# Side-chain changes in a minibinder against a PemK-like protein

The site on this PemK-like protein from Rhodobacterales posed a mixed chemical problem. Nonpolar groups on its strands and a helix lay among positively charged side chains and beside a loop containing glycine and proline, so a binder had to accommodate greasy surface, charge and backbone together. All structures and binding effects described here were predicted by computation, and none was measured in a laboratory.

Target sequence: MPPRRPAIEAFDEPKPKQQTTLTPVQKGSVYGFNFPFNDTAEFPHPGIVIASKVGPRGCKKKVGVIALAITHSEQQVSWKDKKAIFVPDEEKKRMGLDADAQWVCLFEQVTAFFPDDIKTITSASSSYLGQASEAFTATVFGAWNDYRKS

Starting minibinder, 89 residues: MSEEERRLLRELFEALMRAADRGASEEEAERIAEEYRERLGEEIAEDALGIFEWYREEREAGKAEEFREAYDPFGPEEFLRMIREAARR

Backbone model:
């Protein structure tokens, strides 16, 4: 059963659409993004939203989000210099990820404007993949916050 | 933006938000931004005034704490980008 937002019953049924209201994107949501860290960044990868802010009045189509990349490659993460958070199996199911080992990269972030910068991953039918639990989202944000301060 | 410019912009944004907390006028906010004009450049200092108006509107809507919590992870450069985007109507 997909995660639900409090007090908004119909919202958890449809796939994400361009928002016409000035509402922040839910933290812990997983979408496709183009991350800027390689020459083939035009291929979307899953990212978990850790921050969201509706822009000022007059910002016609912008809800700013910060998302962290999710990767299958342990070899792309340096344990000592670049940190990552292992995604537990139950969270992978919530987040719409495959069963293979995966990590949230604390060092690989994008700031994007929702919905225009959100991408659909090649094998997916929707740009929205799923929703991490509140507890895991808080863990990721806390780790990221500690990482960026070090 | 250079690291020094980013630090100064953060300092200016925080001063402007504190001014809004005190109920400062737009004229007072302009004087605060003027102190940064030579170090940040006229364009950035002028655009930074957008944070004063934006934060004040959020305060009036009862969202001051939420605004500050959102500001922290984004930082001054990303908030400046959002301010500039809104001005491009």
């Amino acid at each position: 059963m997909p995660p639900r937002r409090p007090a908004i019953e119909a919202f958890d049924e449809p796939k994400p659409k361009q928002q016409t209201t000035l509402t922040p994107v839910q933290k812990g949501s997983v979408y496709g993004f183009n991350f800027p860290f390689n020459d083939t960044a035009e291929f979307p990868h899953p990212g978990i939203v850790i921050a969201s802010k509706v822009g000022p009045r007059g910002c016609k189509k912008k809800v700013g989000v910060i998302a962290l990349a999710i990767t299958h490659s342990e070899q792309q993460v340096s344990w000592k210099d670049k940190k990552a958070i292992f995604v537990p199996d139950e969270e992978k199911k919530r987040m719409g990820l495959d069963a293979d080992a995966q990590w949230v990269c604390l060092f690989e972030q994008v700031t994007a404007f929702f919905p225009d910068d959100i991408k659909t991953i090649t094998s997916a039918s929707s740009s929205y993949l799923g929703q991490a639990s509140e507890a895991f989202t808080a863990t990721v944000f806390g780790a990221w916050n500690d990482y960026r301060k070090s | 933006m250079s690291e020094e410019e980013r630090r100064l912009l953060r300092e200016l944004f925080e001063a402007l938000m504190r001014a809004a907390d005190r109920g400062a006028s737009e004229e007072e906010a302009e004087r605060i931004a003027e102190e940064y004009r030579e170090r940040l450049g006229e364009e950035i200092a002028e655009d930074a005034l957008g944070i004063f108006e934006w934060y004040r509107e959020e305060r009036e809507a009862g969202k001051a704490e939420e605004f500050r919590e959102a500001y922290d992870p984004f930082g001054p450069e990303e908030f400046l980008r959002m301010i500039r985007e809104a001005a491009r109507r």

The starting binder met the target through helices 3, 4 and 5. Its W54 lay against target K53, G55 and P56, its P73 and F74 faced the target's helix and strands, and its M82 touched target F113. Binder E57, E58, D72 and E85 formed salt bridges with target R57, K53, R148 and K62, respectively. Each variant was made from, and compared with, the best design so far, called the template.

## P73→I

The P73→I variant, mutated in helix 4, was expected to be a stronger binder and became the template. Proline had touched target A51, F141 and W144, whereas isoleucine kept only the aromatic partners. Its branched hydrocarbon may have fitted those rings better. Packing around target K53 also changed, with binder M82 replacing F67 and F79, so the benefit need not have been purely local.

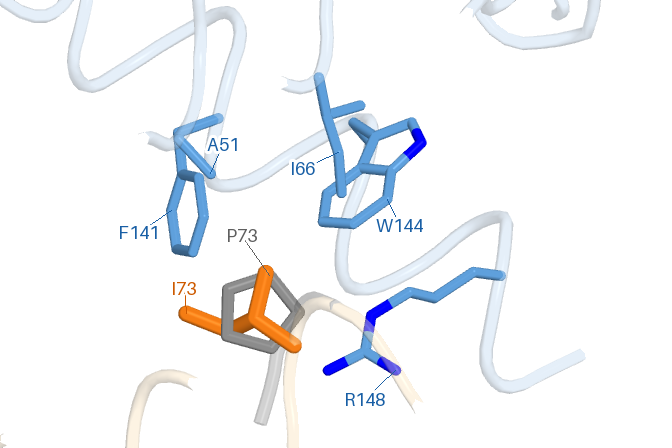
P73→I, with the old side chain in gray, the new one in orange, and target A51, I66, F141, W144 and R148 in blue. Dashes in these pictures mark polar contacts in a single prediction; the description keeps to bonds found in a majority of the models.

## F79→L/M82→A

With F79→L/M82→A in helix 5, a far weaker binder was expected, and the template was kept. M82 had rested against target K53 and F113, while F79 had no persistent target contact. The variant could not be placed reliably on the target. Shortening methionine may have removed interface packing, and replacing phenylalanine may have disturbed the binder's own fold, but these effects were not separated.

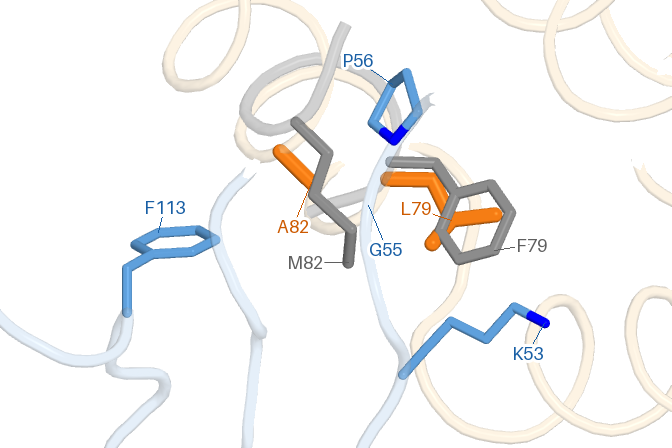
F79→L/M82→A, shown with target K53, G55, P56 and F113.

## F13→I/E35→A

F13→I/E35→A left the expected binding about the same and was not carried forward. These positions, in helices 1 and 2, had no lasting contact with the target before or after mutation. Elsewhere, binder E66 gained a salt bridge to target K53 while binder E57 lost its bridge to target R57.

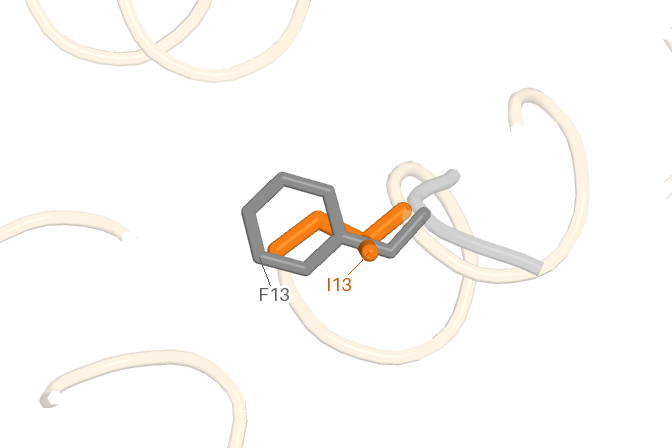
F13→I, with no target residue near enough to be drawn.

## I73→Y/M82→Y

The I73→Y/M82→Y variant was expected to bind about as well as the template, which stayed in place. Y73 preserved the packing on target F141 and W144 and added R148. Y82 hydrogen-bonded to the backbone of target K53 and G64 and lay against G55, P56, C59, G64 and F113. The site thus appeared to have room for both rings, although the added contacts brought no net gain. The cost of removing water from polar groups may have offset them, or the mutations may have had opposing effects.

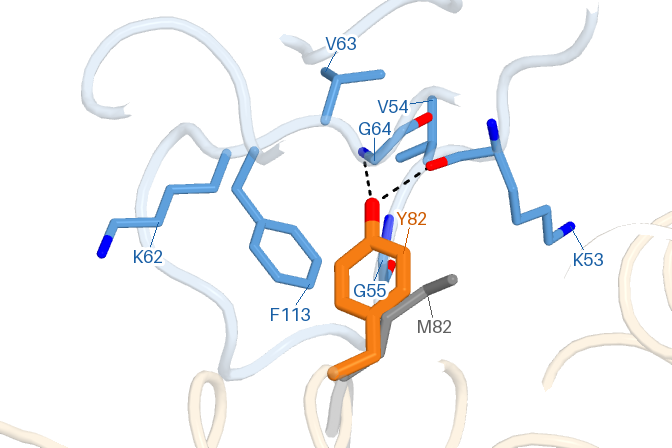
M82→Y among target K53, V54, G55, K62, V63, G64 and F113.

## E30→R/E78→M

A stronger binder was expected from E30→R/E78→M, and both mutations entered the template. Position 30, in helix 2, made no steady contact with the target in either form. In helix 5, E78 had touched target T111, and methionine extended that packing to F113, although binder D72 lost a backbone hydrogen bond to target R148. Replacing a charge with a flexible nonpolar chain beside an aromatic ring was a plausible source of the gain, but neither mutation was tested alone.

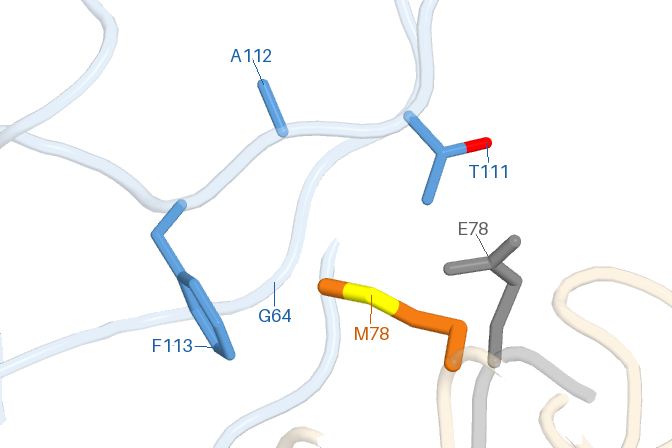
E78→M beside target G64, T111, A112 and F113.

## A86→G

A86→G, in helix 5, made little difference to predicted binding and was not adopted. Alanine had sat against target P56, whereas glycine only grazed P56, G58 and C59. The methyl group therefore seemed to contribute little at this edge of the interface.

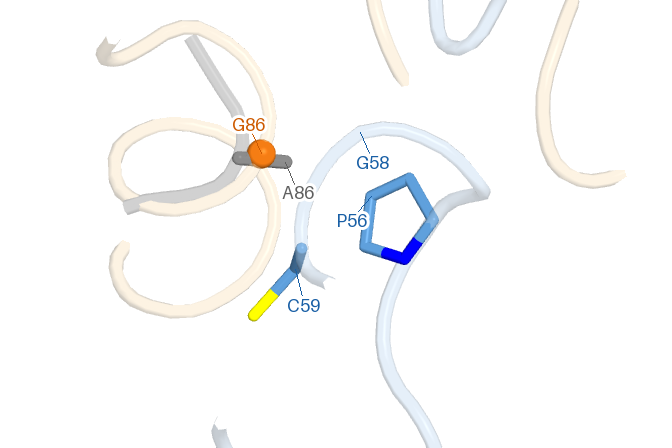
A86→G near target P56, G58 and C59, with the old binder superimposed on the new pose.

## F74→L

The helix 4 mutation F74→L was expected to yield a much weaker binder and was discarded. Phenylalanine had spanned target A51, S52, K53, G64, V65, I66 and T111. Leucine reached only G64, V65 and I66, and a new contact between binder M78 and target G64 did not compensate. Nonpolar character alone appeared insufficient, probably because a broad, flat ring could cover neighboring strands at once.

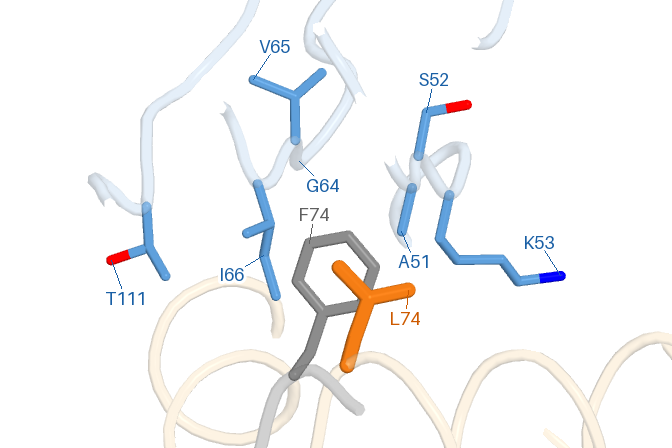
F74→L against target A51, S52, K53, G64, V65, I66 and T111.

## W54→F/I73→F

W54→F/I73→F, in helices 3 and 4, was expected to be a far weaker binder, so the template stood. The binder shifted on the target. F54 touched target G58 instead of K53, G55 and P56, while F73 left target F141 and W144 for the strand surface that binder F74 occupied in the template. Salt bridges from binder E58 to target K53 and from binder D72 to target R148 were lost. Either the smaller ring at 54 or the new ring at 73 could have driven this rearrangement.

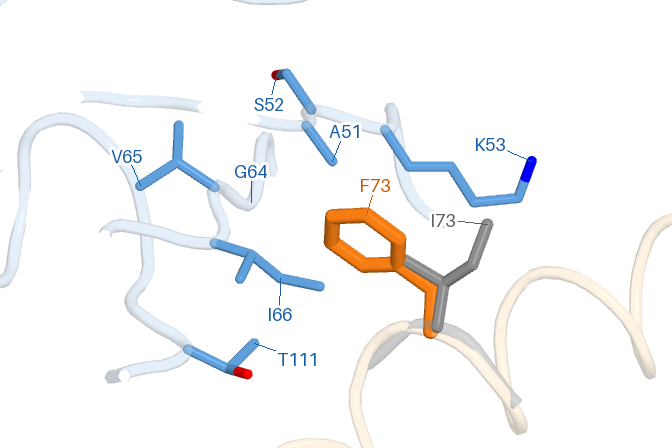
I73→F with target A51, S52, K53, G64, V65, I66 and T111, the old binder overlaid on the new pose.

## E85→V

After E85→V in helix 5, expected binding was essentially unchanged, and glutamate was retained. Valine gave up the salt bridge to target K62 but still packed against K62 and F113 and also reached C59. Binder M82 lost contact with target K53. The salt bridge may have been worth little, or the nonpolar packing may have replaced its contribution.

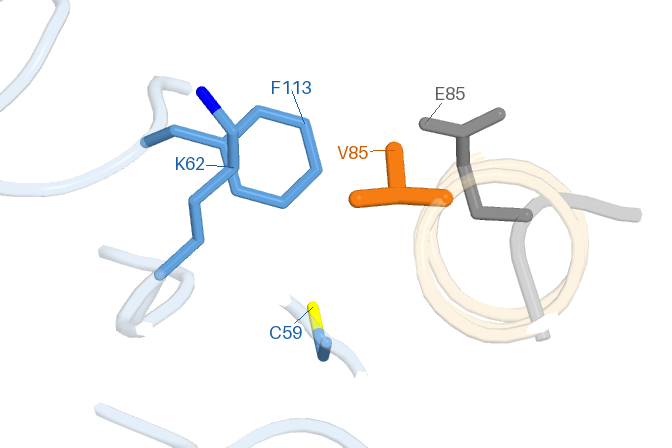
E85→V next to target C59, K62 and F113.

## M82→V

M82→V was expected to make the design a much weaker binder and was not kept. Methionine had reached from helix 5 to target K53, G55 and F113. Valine retained F113 and touched P56 but lost K53 and G55. Since tyrosine had been tolerated in a paired mutation, the likely requirement was reach, which the short, branched valine lacked.

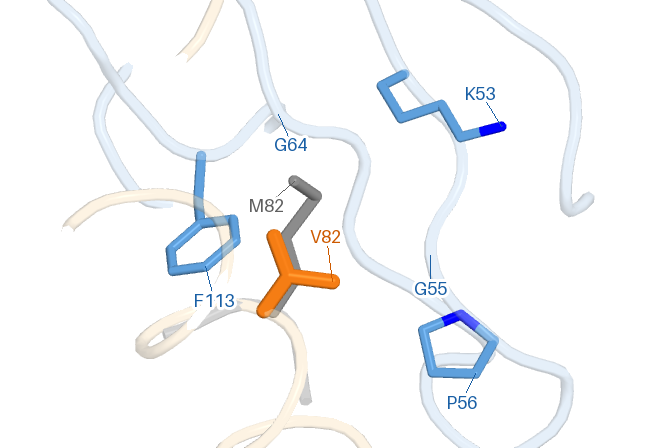
M82→V with target K53, G55, P56, G64 and F113.

## W54→L/M78→N

A far weaker binder was expected from W54→L/M78→N, and neither mutation was retained. In a shifted pose, L54 met target G58 and C59 instead of K53, G55 and P56. N78 hydrogen-bonded to target T111 but no longer reached F113. Binder I73 also lost target F141 and W144, and binder E58 lost its salt bridge to target K53. Reducing nonpolar bulk in both helices 3 and 5 may have unseated the binder, though the share of each mutation was unresolved.

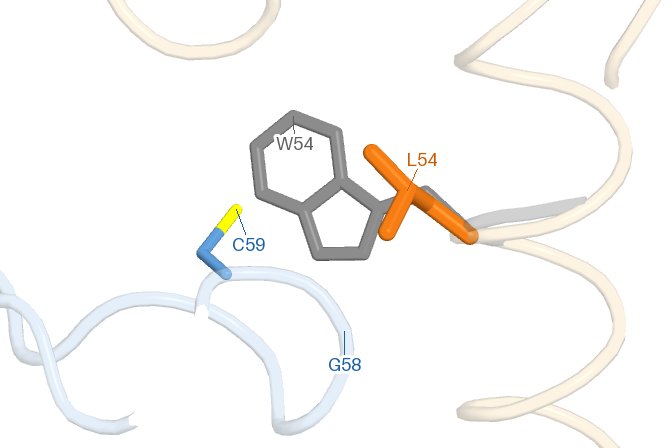
W54→L near target G58 and C59, with the old binder aligned to the new pose.

## A70→Q/A87→F

The A70→Q/A87→F variant was expected to be a comparable binder and did not replace the template. In helix 4, glutamine touched target K53 as alanine had. In helix 5, F87 made new contacts with target P56 and R57. Binder E53 and E57 gained polar interactions with target R57, while binder F74 lost target T111. These contacts did not clearly explain the lack of improvement.

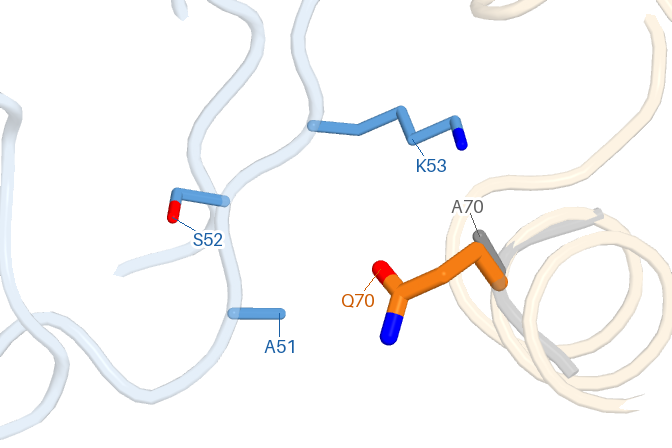
A70→Q beside target A51, S52 and K53.

## F74→E

With F74→E, the design was expected to be a much weaker binder, and phenylalanine stayed. Glutamate hydrogen-bonded to the backbone of target S52 and K53, but its packing shrank to K53 alone. Those bonds probably could not repay the loss of the ring and the cost of placing a charge on a largely nonpolar surface.

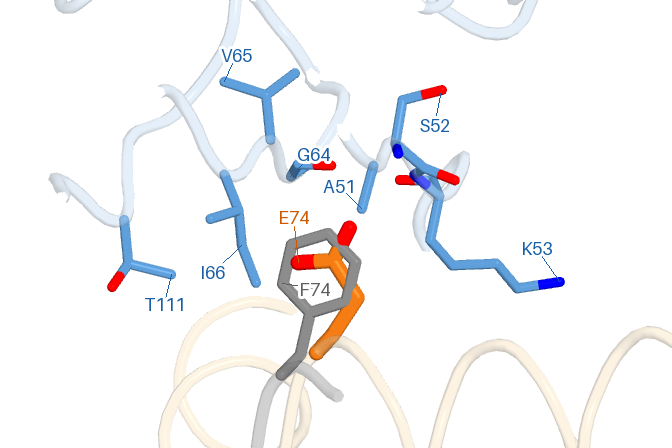
F74→E facing target A51, S52, K53, G64, V65, I66 and T111.

## M82→G

M82→G was expected to give a far weaker binder and was dropped. Packing against target K53, G55 and F113 gave way to glancing contact with P56 and F113. This agreed with a need for reach at position 82, and glycine may also have destabilized helix 5.

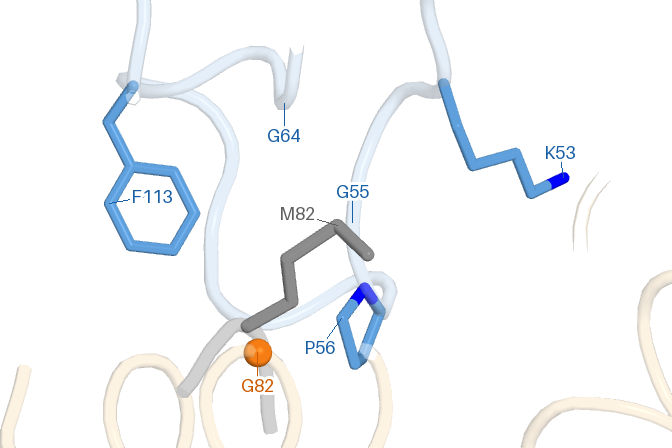
M82→G, shown with target K53, G55, P56, G64 and F113.

## W54→V

The W54→V variant was expected to be a much weaker binder, leaving the template unchanged. Valine held on to target P56 but not K53 or G55. Binder E58 lost its salt bridge to target K53, and new contacts from binder E66, M82 and A86 did not make up the difference. This single mutation suggested that tryptophan's broad ring was needed to cover the stretch where the target's strand ran into the loop.

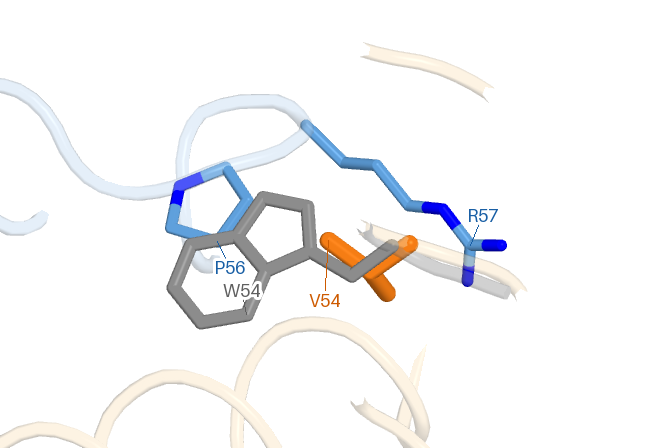
W54→V near target P56 and R57, with the old binder superimposed on the new pose.

## A70→G

A70→G was expected to bind neither more strongly nor more weakly to any clear degree, and was not carried forward. Glycine lost alanine's contact with target K53, and binder R89 came near the similarly charged target K60. Together with the earlier glutamine variant, this suggested that position 70 was permissive.

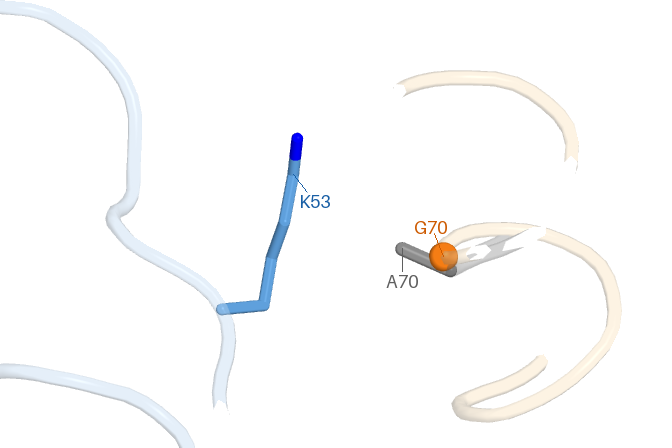
A70→G beside target K53.

## W54→E

For W54→E, a far weaker binder was expected, and the mutation was rejected. Tryptophan had covered target K53, G55 and P56, but no dependable pose emerged with glutamate, so its contacts could not be assigned. A negative charge apparently could not substitute for the ring, even with target K53 and R57 nearby.

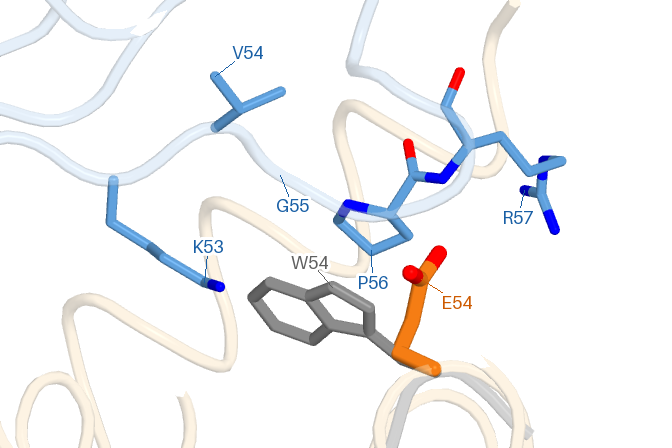
W54→E with target K53, V54, G55, P56 and R57, the variant overlaid on the earlier design's pose.

## The final design and the preferences of the site

The best design carried E30→R/P73→I/E78→M. It was expected to be a far stronger binder than the starting design, and its interface was modelled with confidence.

Final sequence: MSEEERRLLRELFEALMRAADRGASEEEARRIAEEYRERLGEEIAEDALGIFEWYREEREAGKAEEFREAYDIFGPEMFLRMIREAARR

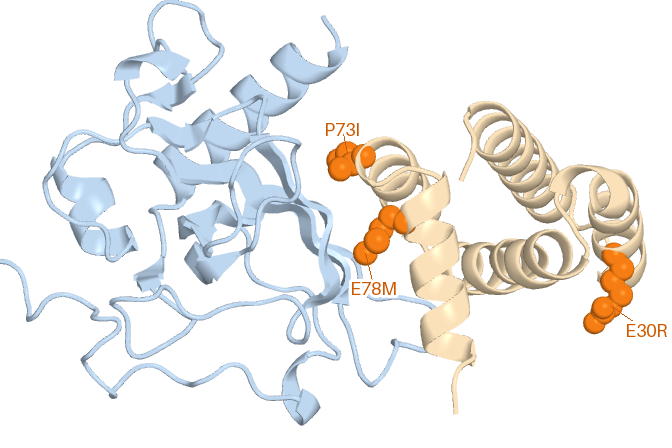
The final complex, with the target in pale blue, the binder in pale orange and side chains that differ from the start as orange spheres.

The predictions favored an interface carried by large, mostly nonpolar side chains at binder positions 54, 74 and 82: tryptophan over target K53, G55 and P56, phenylalanine across the strands around target A51 and I66, and a long residue such as methionine reaching target K53, G55 and F113. Beside these, they favored isoleucine over proline at 73, against target F141 and W144. Methionine at 78, against target T111 and F113, was also favored, although only tested together with R30.

Binder E58, D72 and E85 paired with the target's surrounding positive charges, but the salt bridge at 85 was replaceable, and positions 70, 86 and 87 also tolerated change. The predictions argued against shrinking the side chains at 54, 74 or 82, and against trading the rings at 54 or 74 for a negative charge, even where a new hydrogen bond resulted.